# Fitting a minibinder around a tryptophan on a YbjN protein

A tryptophan on one of the target's helices offers a binder its broad, flat ring. The target is a YbjN domain-containing protein from Hyphomonadaceae, and the binder has 79 residues. All structures and binding effects here are computed predictions, not measurements.

Target sequence: MPLNASSQGDIAENSMEQVERVLEDADWSYERDSRNTVHCIVPTRWGDMGAVFSIREPHQSLQFSLTLDVKPTPSRREELADLVILINDKMSLGHFDYWPGDDLVTFRHAISMTGRIGPEATEISAVIDAACASAEKFVPSMNYVIWAGKSAIDAMDMAMFETIGEA

Starting binder: DEEEEEGKFEDSDEQLEIIEEYGDELEELPKNPNNKDTVIELFELWLELIKDGRDGDPTDFFRIQKEFDKEFKEFEKEN

Predicted structure:
């Protein structure tokens, strides 16, 4: 391939087309916002949650963010941050971020597209599956910290609730 | 604030106390319940109470609380 041919020059379009294909196959609601961005609704046991797939340049990564339906009160922000640290220690794929400026808790993961023309569908599905499983497991714990006065350590013990993880 | 009707929520502190109490009840559930769908419903209702107590109509909060009580009684019959 000629070096001046941009064979990987539309990683964003290739990635977003593959994202759209995965979301269509799952029959999920989504909207293409731009060349670089797809927003979608992720159904979870705790309700529908908004998610974004985006391509980040210059690193050419496909980024996924799932925003949890969790809103800390000012007095519980520090304990929630402690819980997020404990949760992340147990995570194998993706992690939770807590942004106190907007009081958003998000699951995030990035897939490098360096040297590639786009992601595989199974990579996208794996990230979505990890996000759903993690949110379903830990959203109750986050709400115990925020609304039920639990410490991060005690709320982490509640994440051992097995209804979802044993199937 | 002056209270106009007895038996209603009077402030967010009462709603928070209910949310905390129901969270304690959910913590005590068996880890392997007989009806996992009912347990999921209870958590869904608890999370909805949190949303409604935070920003919602007090009438919706009462309705969800009654739904939680109904589902919790169903859980107790099955477990």
């Amino acid at each position: 391939m000629p070096l001046n041919a941009s064979s990987q020059g539309d990683i964003a379009e290739n990635s977003m087309e593959q994202v759209e294909r995965v979301l269509e196959d799952a029959d999920w609601s989504y909207e293409r916002d731009s060349r670089n961005t797809v927003h979608c609704i992720v159904p979870t046991r705790w309700g529908d949650m908004g998610a974004v797939f985006s391509i980040r340049e210059p690193h050419q990564s496909l980024q996924f963010s799932l925003t949890l339906d969790v809103k800390p009160t000012p007095s519980r922000r520090e304990e929630l941050a402690d819980l997020v640290i404990l949760i992340n220690d147990k995570m194998s794929l993706g992690h939770f971020d807590y942004w106190p400026g907007d009081d958003l808790v998000t699951f995030r993961h990035a897939i490098s597209m360096t040297g590639r023309i786009g992601p595989e569908a199974t990579e996208i599905s794996a990230v979505i599956d990890a996000a759903c499983a993690s949110a379903e497991k830990f959203v109750p714990s986050m709400n115990y910290v925020i609304w039920a006065g639990k410490s991060a350590i005690d709320a982490m013990d509640m994440a051992m609730f097995e209804t979802i993880g044993e199937a | 604030d002056e209270e106009e009707e007895e038996g209603k929520f009077e402030d967010s502190d009462e709603q928070l106390e209910i949310i905390e109490e129901y969270g304690d009840e959910l913590e005590e559930l068996p880890k392997n319940p007989n009806n996992k769908d009912t347990v999921i419903e209870l958590f869904e209702l608890w999370l909805e109470l949190i949303k409604d107590g935070r920003d919602g109509d007090p009438t919706d909060f009462f309705r969800i609380q009654k739904e939680f009580d109904k589902e919790f009684k169903e859980f107790e019959k099955e477990n």

That tryptophan is Trp147. The binder's first helix meets it with Leu16 and Ile19, and the second with Ile50 and Arg54. The second helix also covers the target's Trp46, Pro140, Asn143 and Tyr144, while salt bridges reach the target's Lys150 and Asp69. Each candidate is compared with the parent, the best design so far.

## 1. I19L

I19L ranks about level with the parent, which stays. In the first helix, Ile19 rests against the target's Trp147, whereas leucine only grazes it. The looser contact has no evident cost here.

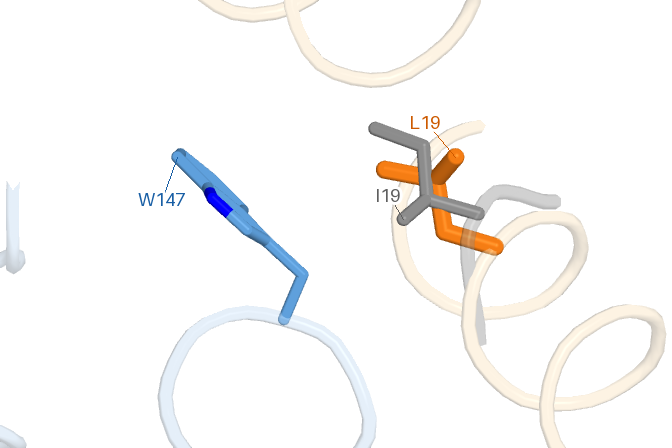
I19L beside Trp147, with the old side chain in gray, the new one in orange and target residues in blue. The close-ups each come from a single predicted structure, whose polar contacts are dashed; the discussion ignores those that don't recur across predictions.

## 2. D24G+L26Y+E27D+I40E

D24G+L26Y+E27D+I40E ranks worse and yields no reliable pose. The parent's Asp24 and Glu27 both pair with the target's Lys150, Leu26 brushes Tyr144, and Ile40 lies against Arg45 and Thr163. With all four altered, none can be singled out.

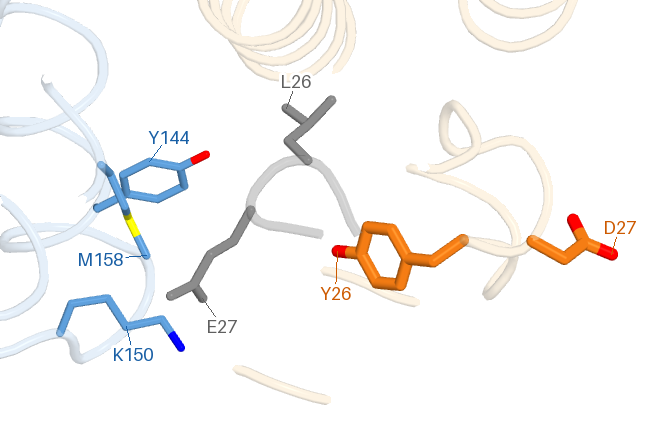
L26Y and E27D near the target's Tyr144, Lys150 and Met158, with the variant overlaid on the parent's pose.

## 3. E27M

E27M is expected to enhance affinity and becomes the parent. Methionine gives up this first-helix position's salt bridge to the target's Lys150, but stays against Lys150 and Met158 and adds Tyr144. Other binder residues gain contacts with Met160 and Phe161. A flexible, nonpolar chain probably suits this greasy patch better than a charge does.

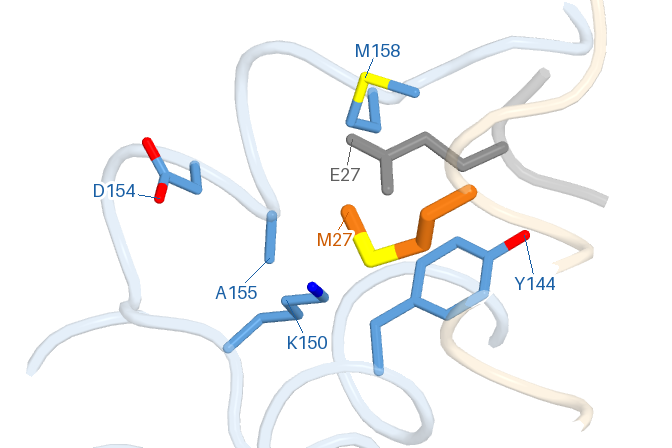
E27M among the target's Tyr144, Lys150, Asp154, Ala155 and Met158.

## 4. E20K

E20K leaves predicted affinity about the same and is set aside. Either side chain leans from the first helix onto the target's Ala148, suggesting that charge matters little here. Some contacts elsewhere with Trp147 and Met160 lapse without apparent penalty.

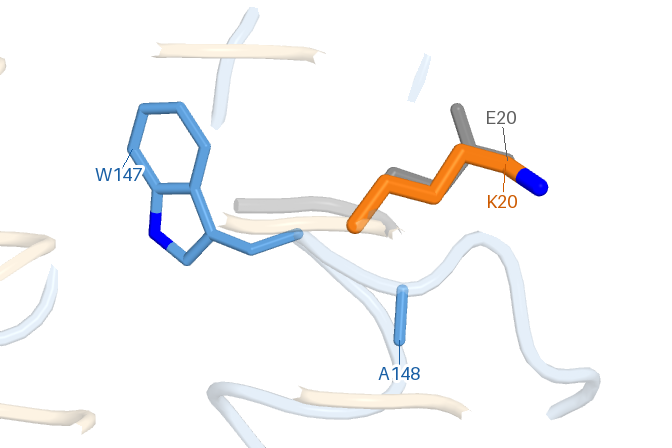
E20K beside the target's Trp147 and Ala148.

## 5. D24L+P30E

D24L+P30E ranks far better and is carried forward. Leu24 loses the salt bridge to the target's Lys150 and only skims Ala148. Pro30 had no lasting contact, but Glu30 lies against the target's Tyr144 and hydrogen-bonds to it. That bond, and perhaps removing proline from a helix, could explain the gain, though neither mutation is tested alone.

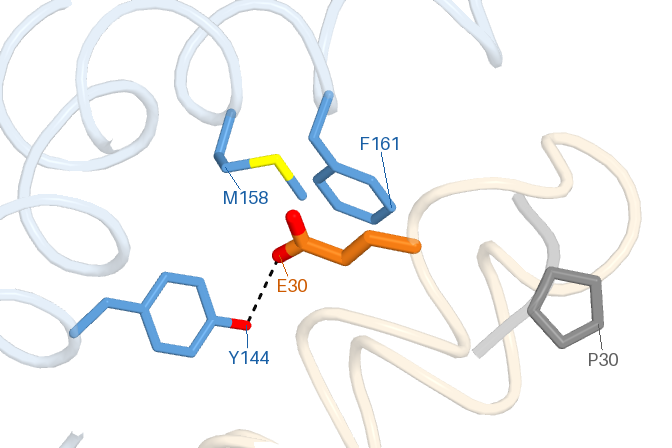
P30E near the target's Tyr144, Met158 and Phe161, with the old binder overlaid on the new pose.

## 6. F43Q

With F43Q, the design ranks far worse and cannot be placed with confidence. Phe43, in the second helix, nestles among the target's Trp46, Pro140 and Tyr144. A polar amide is probably a poor filling for this hydrophobic hollow.

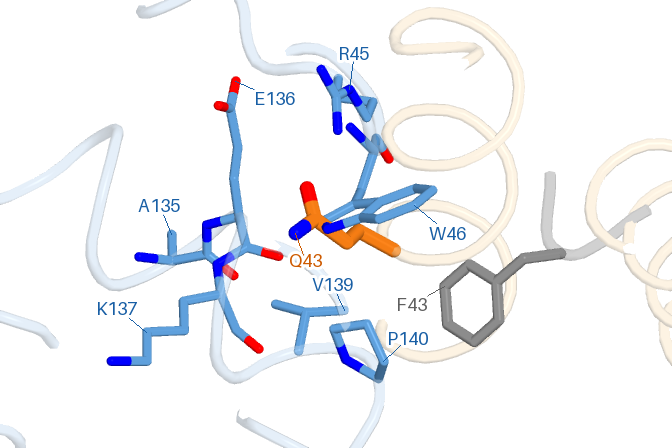
F43Q near the target's Trp46, Val139 and Pro140, with the variant overlaid on the parent's pose.

## 7. R54Q

R54Q is expected to enhance affinity, making it the new parent. In the second helix, Arg54 forms a salt bridge with the target's Asp69. The shorter glutamine instead hydrogen-bonds to the backbone of Lys71 and touches Trp147, a pairing that seems to suit the spot better. The binder's Glu30 also reaches Met160.

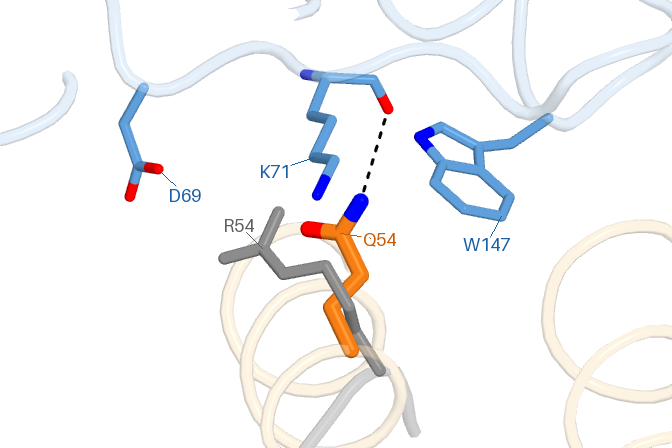
R54Q among the target's Asp69, Lys71 and Trp147.

## 8. L16P+P33S+K36M+E67K

L16P+P33S+K36M+E67K ranks worse, so the parent stands. Position 16 loses the target's Trp147, positions 33 and 36 lose Met160, and position 67 makes no stable contact either way. Proline may also disturb the first helix. New contacts elsewhere with Met158 and Asn143 apparently fail to compensate.

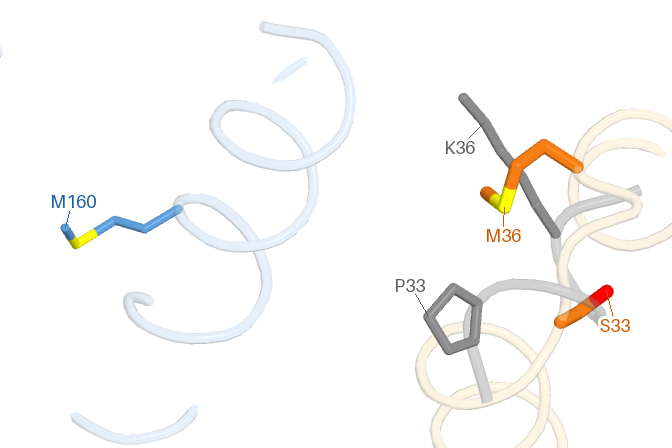
K36M and P33S near the target's Met160.

## 9. E30R

E30R is expected to reduce affinity sharply. Glu30 hydrogen-bonds to the target's Tyr144 and touches Met160 and Phe161. Arginine trades all this for Met158, bonding to its backbone, and the binder's Leu26 also loses Tyr144. The result suggests that glutamate's link to the tyrosine is valuable.

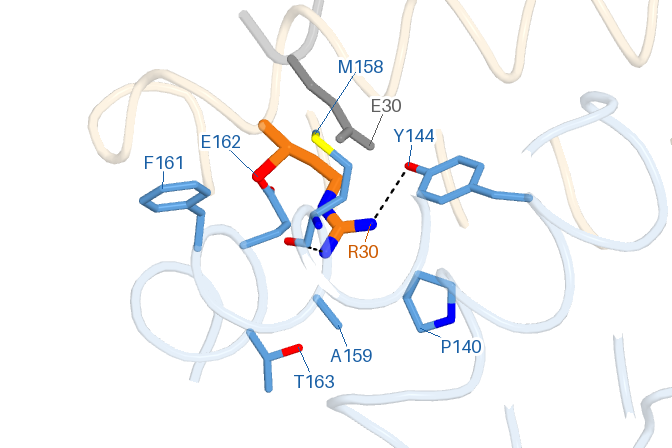
E30R with nearby target residues, including Tyr144, Met158 and Phe161.

## 10. I19L

On the current parent, I19L ranks worse. Both side chains meet the target's Trp147, so the contacts do not explain why a formerly neutral swap now carries a cost.

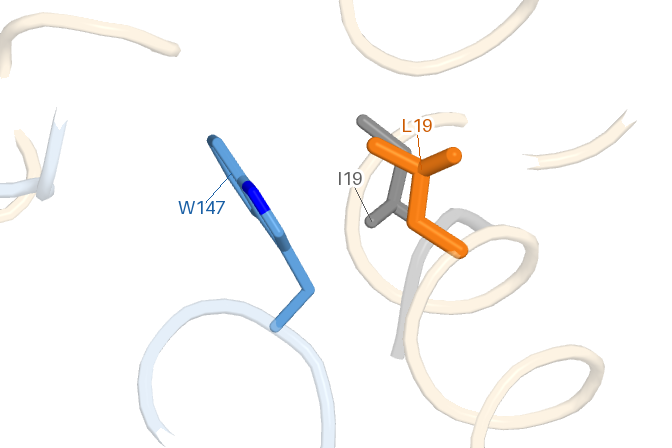
I19L beside the target's Trp147.

## 11. P33S

P33S is expected to reduce affinity. This loop proline lightly touches the target's Met160, and serine does not. The binder's Lys36 and Phe43 also lose Met160 and Phe161, respectively, so proline's rigidity may help position the second helix.

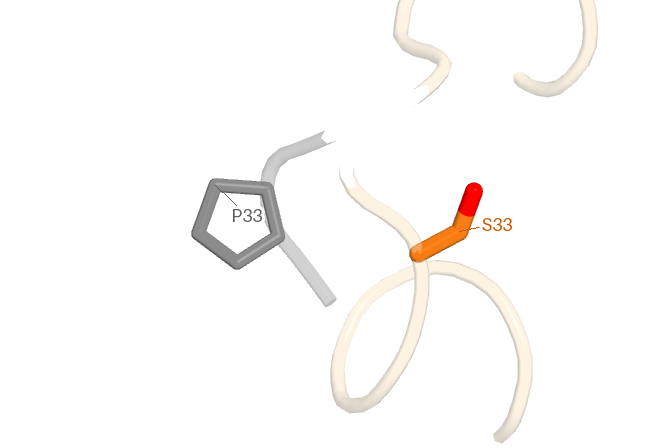
P33S, with the old binder overlaid on the new pose and no target residue close enough to draw.

## 12. N34G

N34G makes no real difference to the ranking and is not kept. Neither residue at this loop position has a lasting contact with the target.

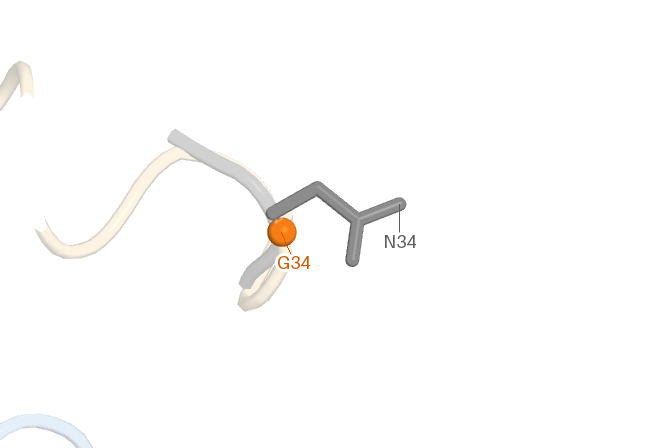
N34G, with no target residue close enough to draw.

## 13. I18V+I19L

I18V+I19L ranks worse. Position 18 stays off the target, and Leu19 still meets its Trp147. The contacts offer no explanation, though I19L alone already sets this parent back.

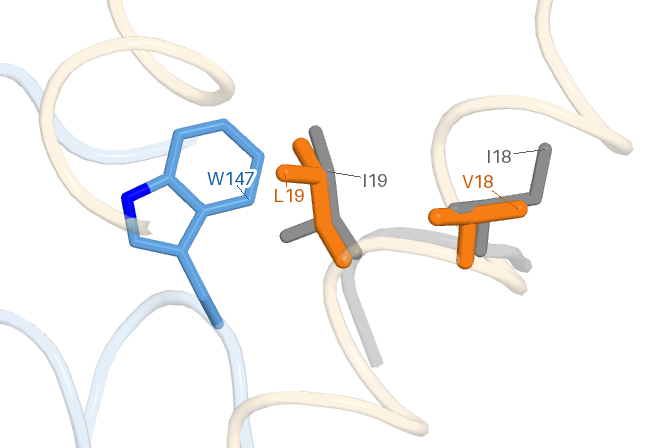
I19L and I18V near the target's Trp147.

## 14. E10L

For E10L, the ranking is worse. Neither side chain at this first-helix position holds on to the target, and the binder's Lys51 even gains a salt bridge to Asp69. The cause is not apparent at the interface.

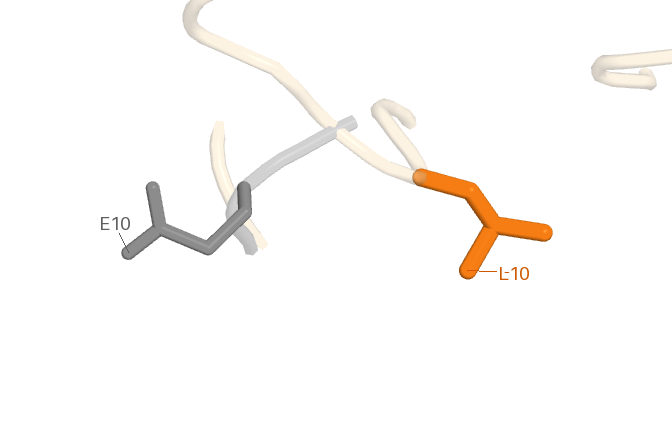
E10L, with the old binder overlaid on the new pose and no target residue close enough to draw.

## 15. L26I

L26I is expected to reduce affinity. Both isomers touch the target's Tyr144, but the binder's Lys36 and Val39 lose Met160, while Met27 gains Met158. Isoleucine branches closer to the backbone, which may subtly alter how the first helix sits.

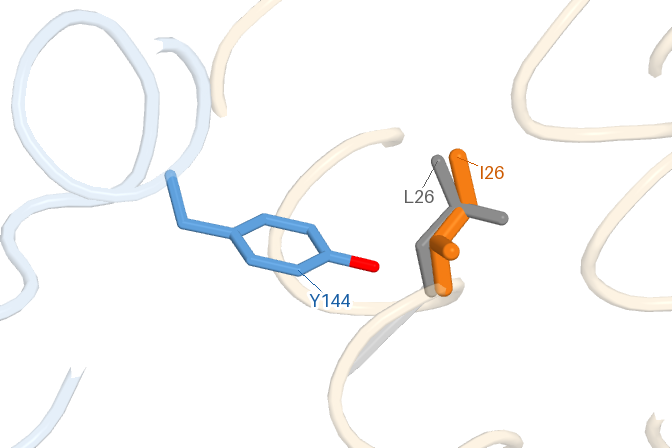
L26I beside the target's Tyr144.

## 16. L16G+E20D+L26I+K51Q

L16G+E20D+L26I+K51Q ranks far worse, with no dependable pose. Glycine removes a side chain that covers the target's Trp147 and may loosen the helix, while L26I is already unfavorable alone. The parent's Glu20 only skims Trp147 and Ala148, as Lys51 does Asp69. Each mutation's share is unknown.

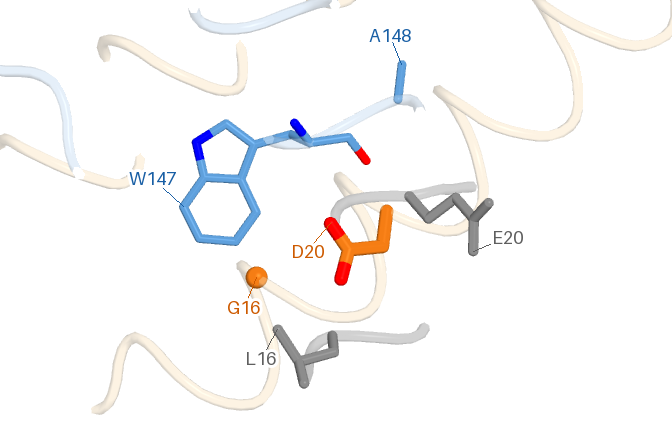
E20D and L16G near the target's Trp147 and Ala148, with the variant overlaid on the parent's pose.

## 17. D11N+Q54M

D11N+Q54M ranks worse. Position 11 has no stable target contact before or after. Met54 keeps the target's Trp147 but cannot make glutamine's hydrogen bond to the Lys71 backbone, a plausible cause that this pair does not isolate.

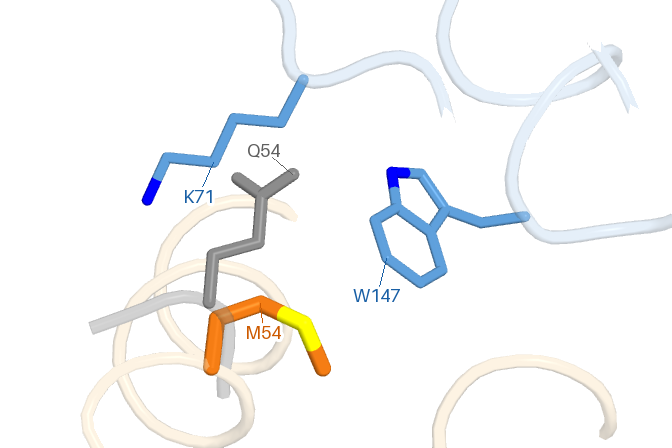
Q54M beside the target's Lys71 and Trp147.

## 18. K8V+E20K+F43M+G53H

K8V+E20K+F43M+G53H is expected to enhance affinity and replaces the parent. His53 adds a contact with the target's Trp147 where glycine had none. Met43 keeps Trp46, Pro140 and Tyr144 but loses Phe161, suggesting that the hollow accepts a nonpolar chain without a ring. Lys20 rests on Ala148, and position 8 stays off the target.

The pose also shifts, gaining contacts with Met158 and Val139 and losing some with Met160. No single mutation can take the credit.

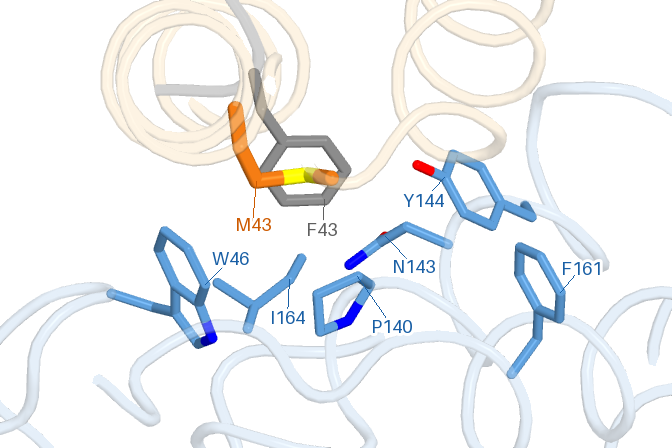
F43M among the target's Trp46, Pro140, Asn143, Tyr144, Phe161 and Ile164.

## What the target wants

Candidate 18 is the best overall. It ranks far better than the start, and its interface is modeled with confidence. It carries K8V+E20K+D24L+E27M+P30E+F43M+G53H+R54Q.

Final binder: DEEEEEGVFEDSDEQLEIIKEYGLELMELEKNPNNKDTVIELMELWLELIKDHQDGDPTDFFRIQKEFDKEFKEFEKEN

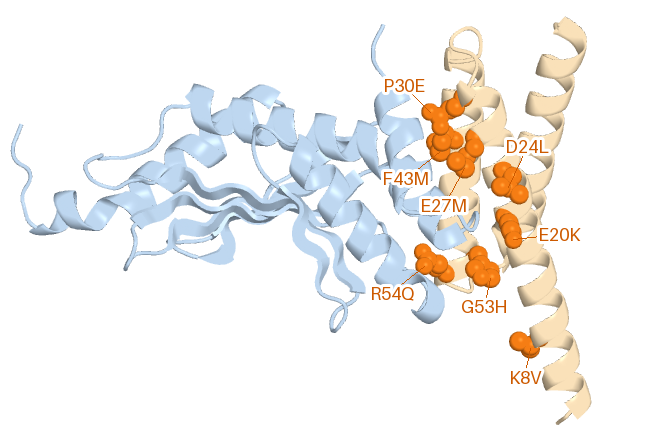
The final complex, with the target in pale blue, the binder in pale orange and side chains that differ from the start as orange spheres.

The predictions favor a largely nonpolar cover for the target's Trp147, supplied by binder Leu16, Ile19, Trp46 and Ile50, with His53 alongside. For the target's Tyr144, they favor Leu26 and Met27 next to a hydrogen-bonding Glu30. Binder position 43 appears to need a sizable hydrophobic side chain, such as phenylalanine or methionine, against the target's Trp46 and Pro140, with Leu47 close by. At position 54, the preferred residue is a glutamine that can reach the target's Lys71 backbone.

The salt bridges to the target's Lys150 look dispensable, and binder position 20 tolerates either charge. The predictions argue against glutamine at 43, arginine at 30 and serine in place of Pro33. Proline and glycine at 16 appear only in combinations that rank worse. Even swaps between leucine and isoleucine, at 19 and 26, can reduce predicted affinity.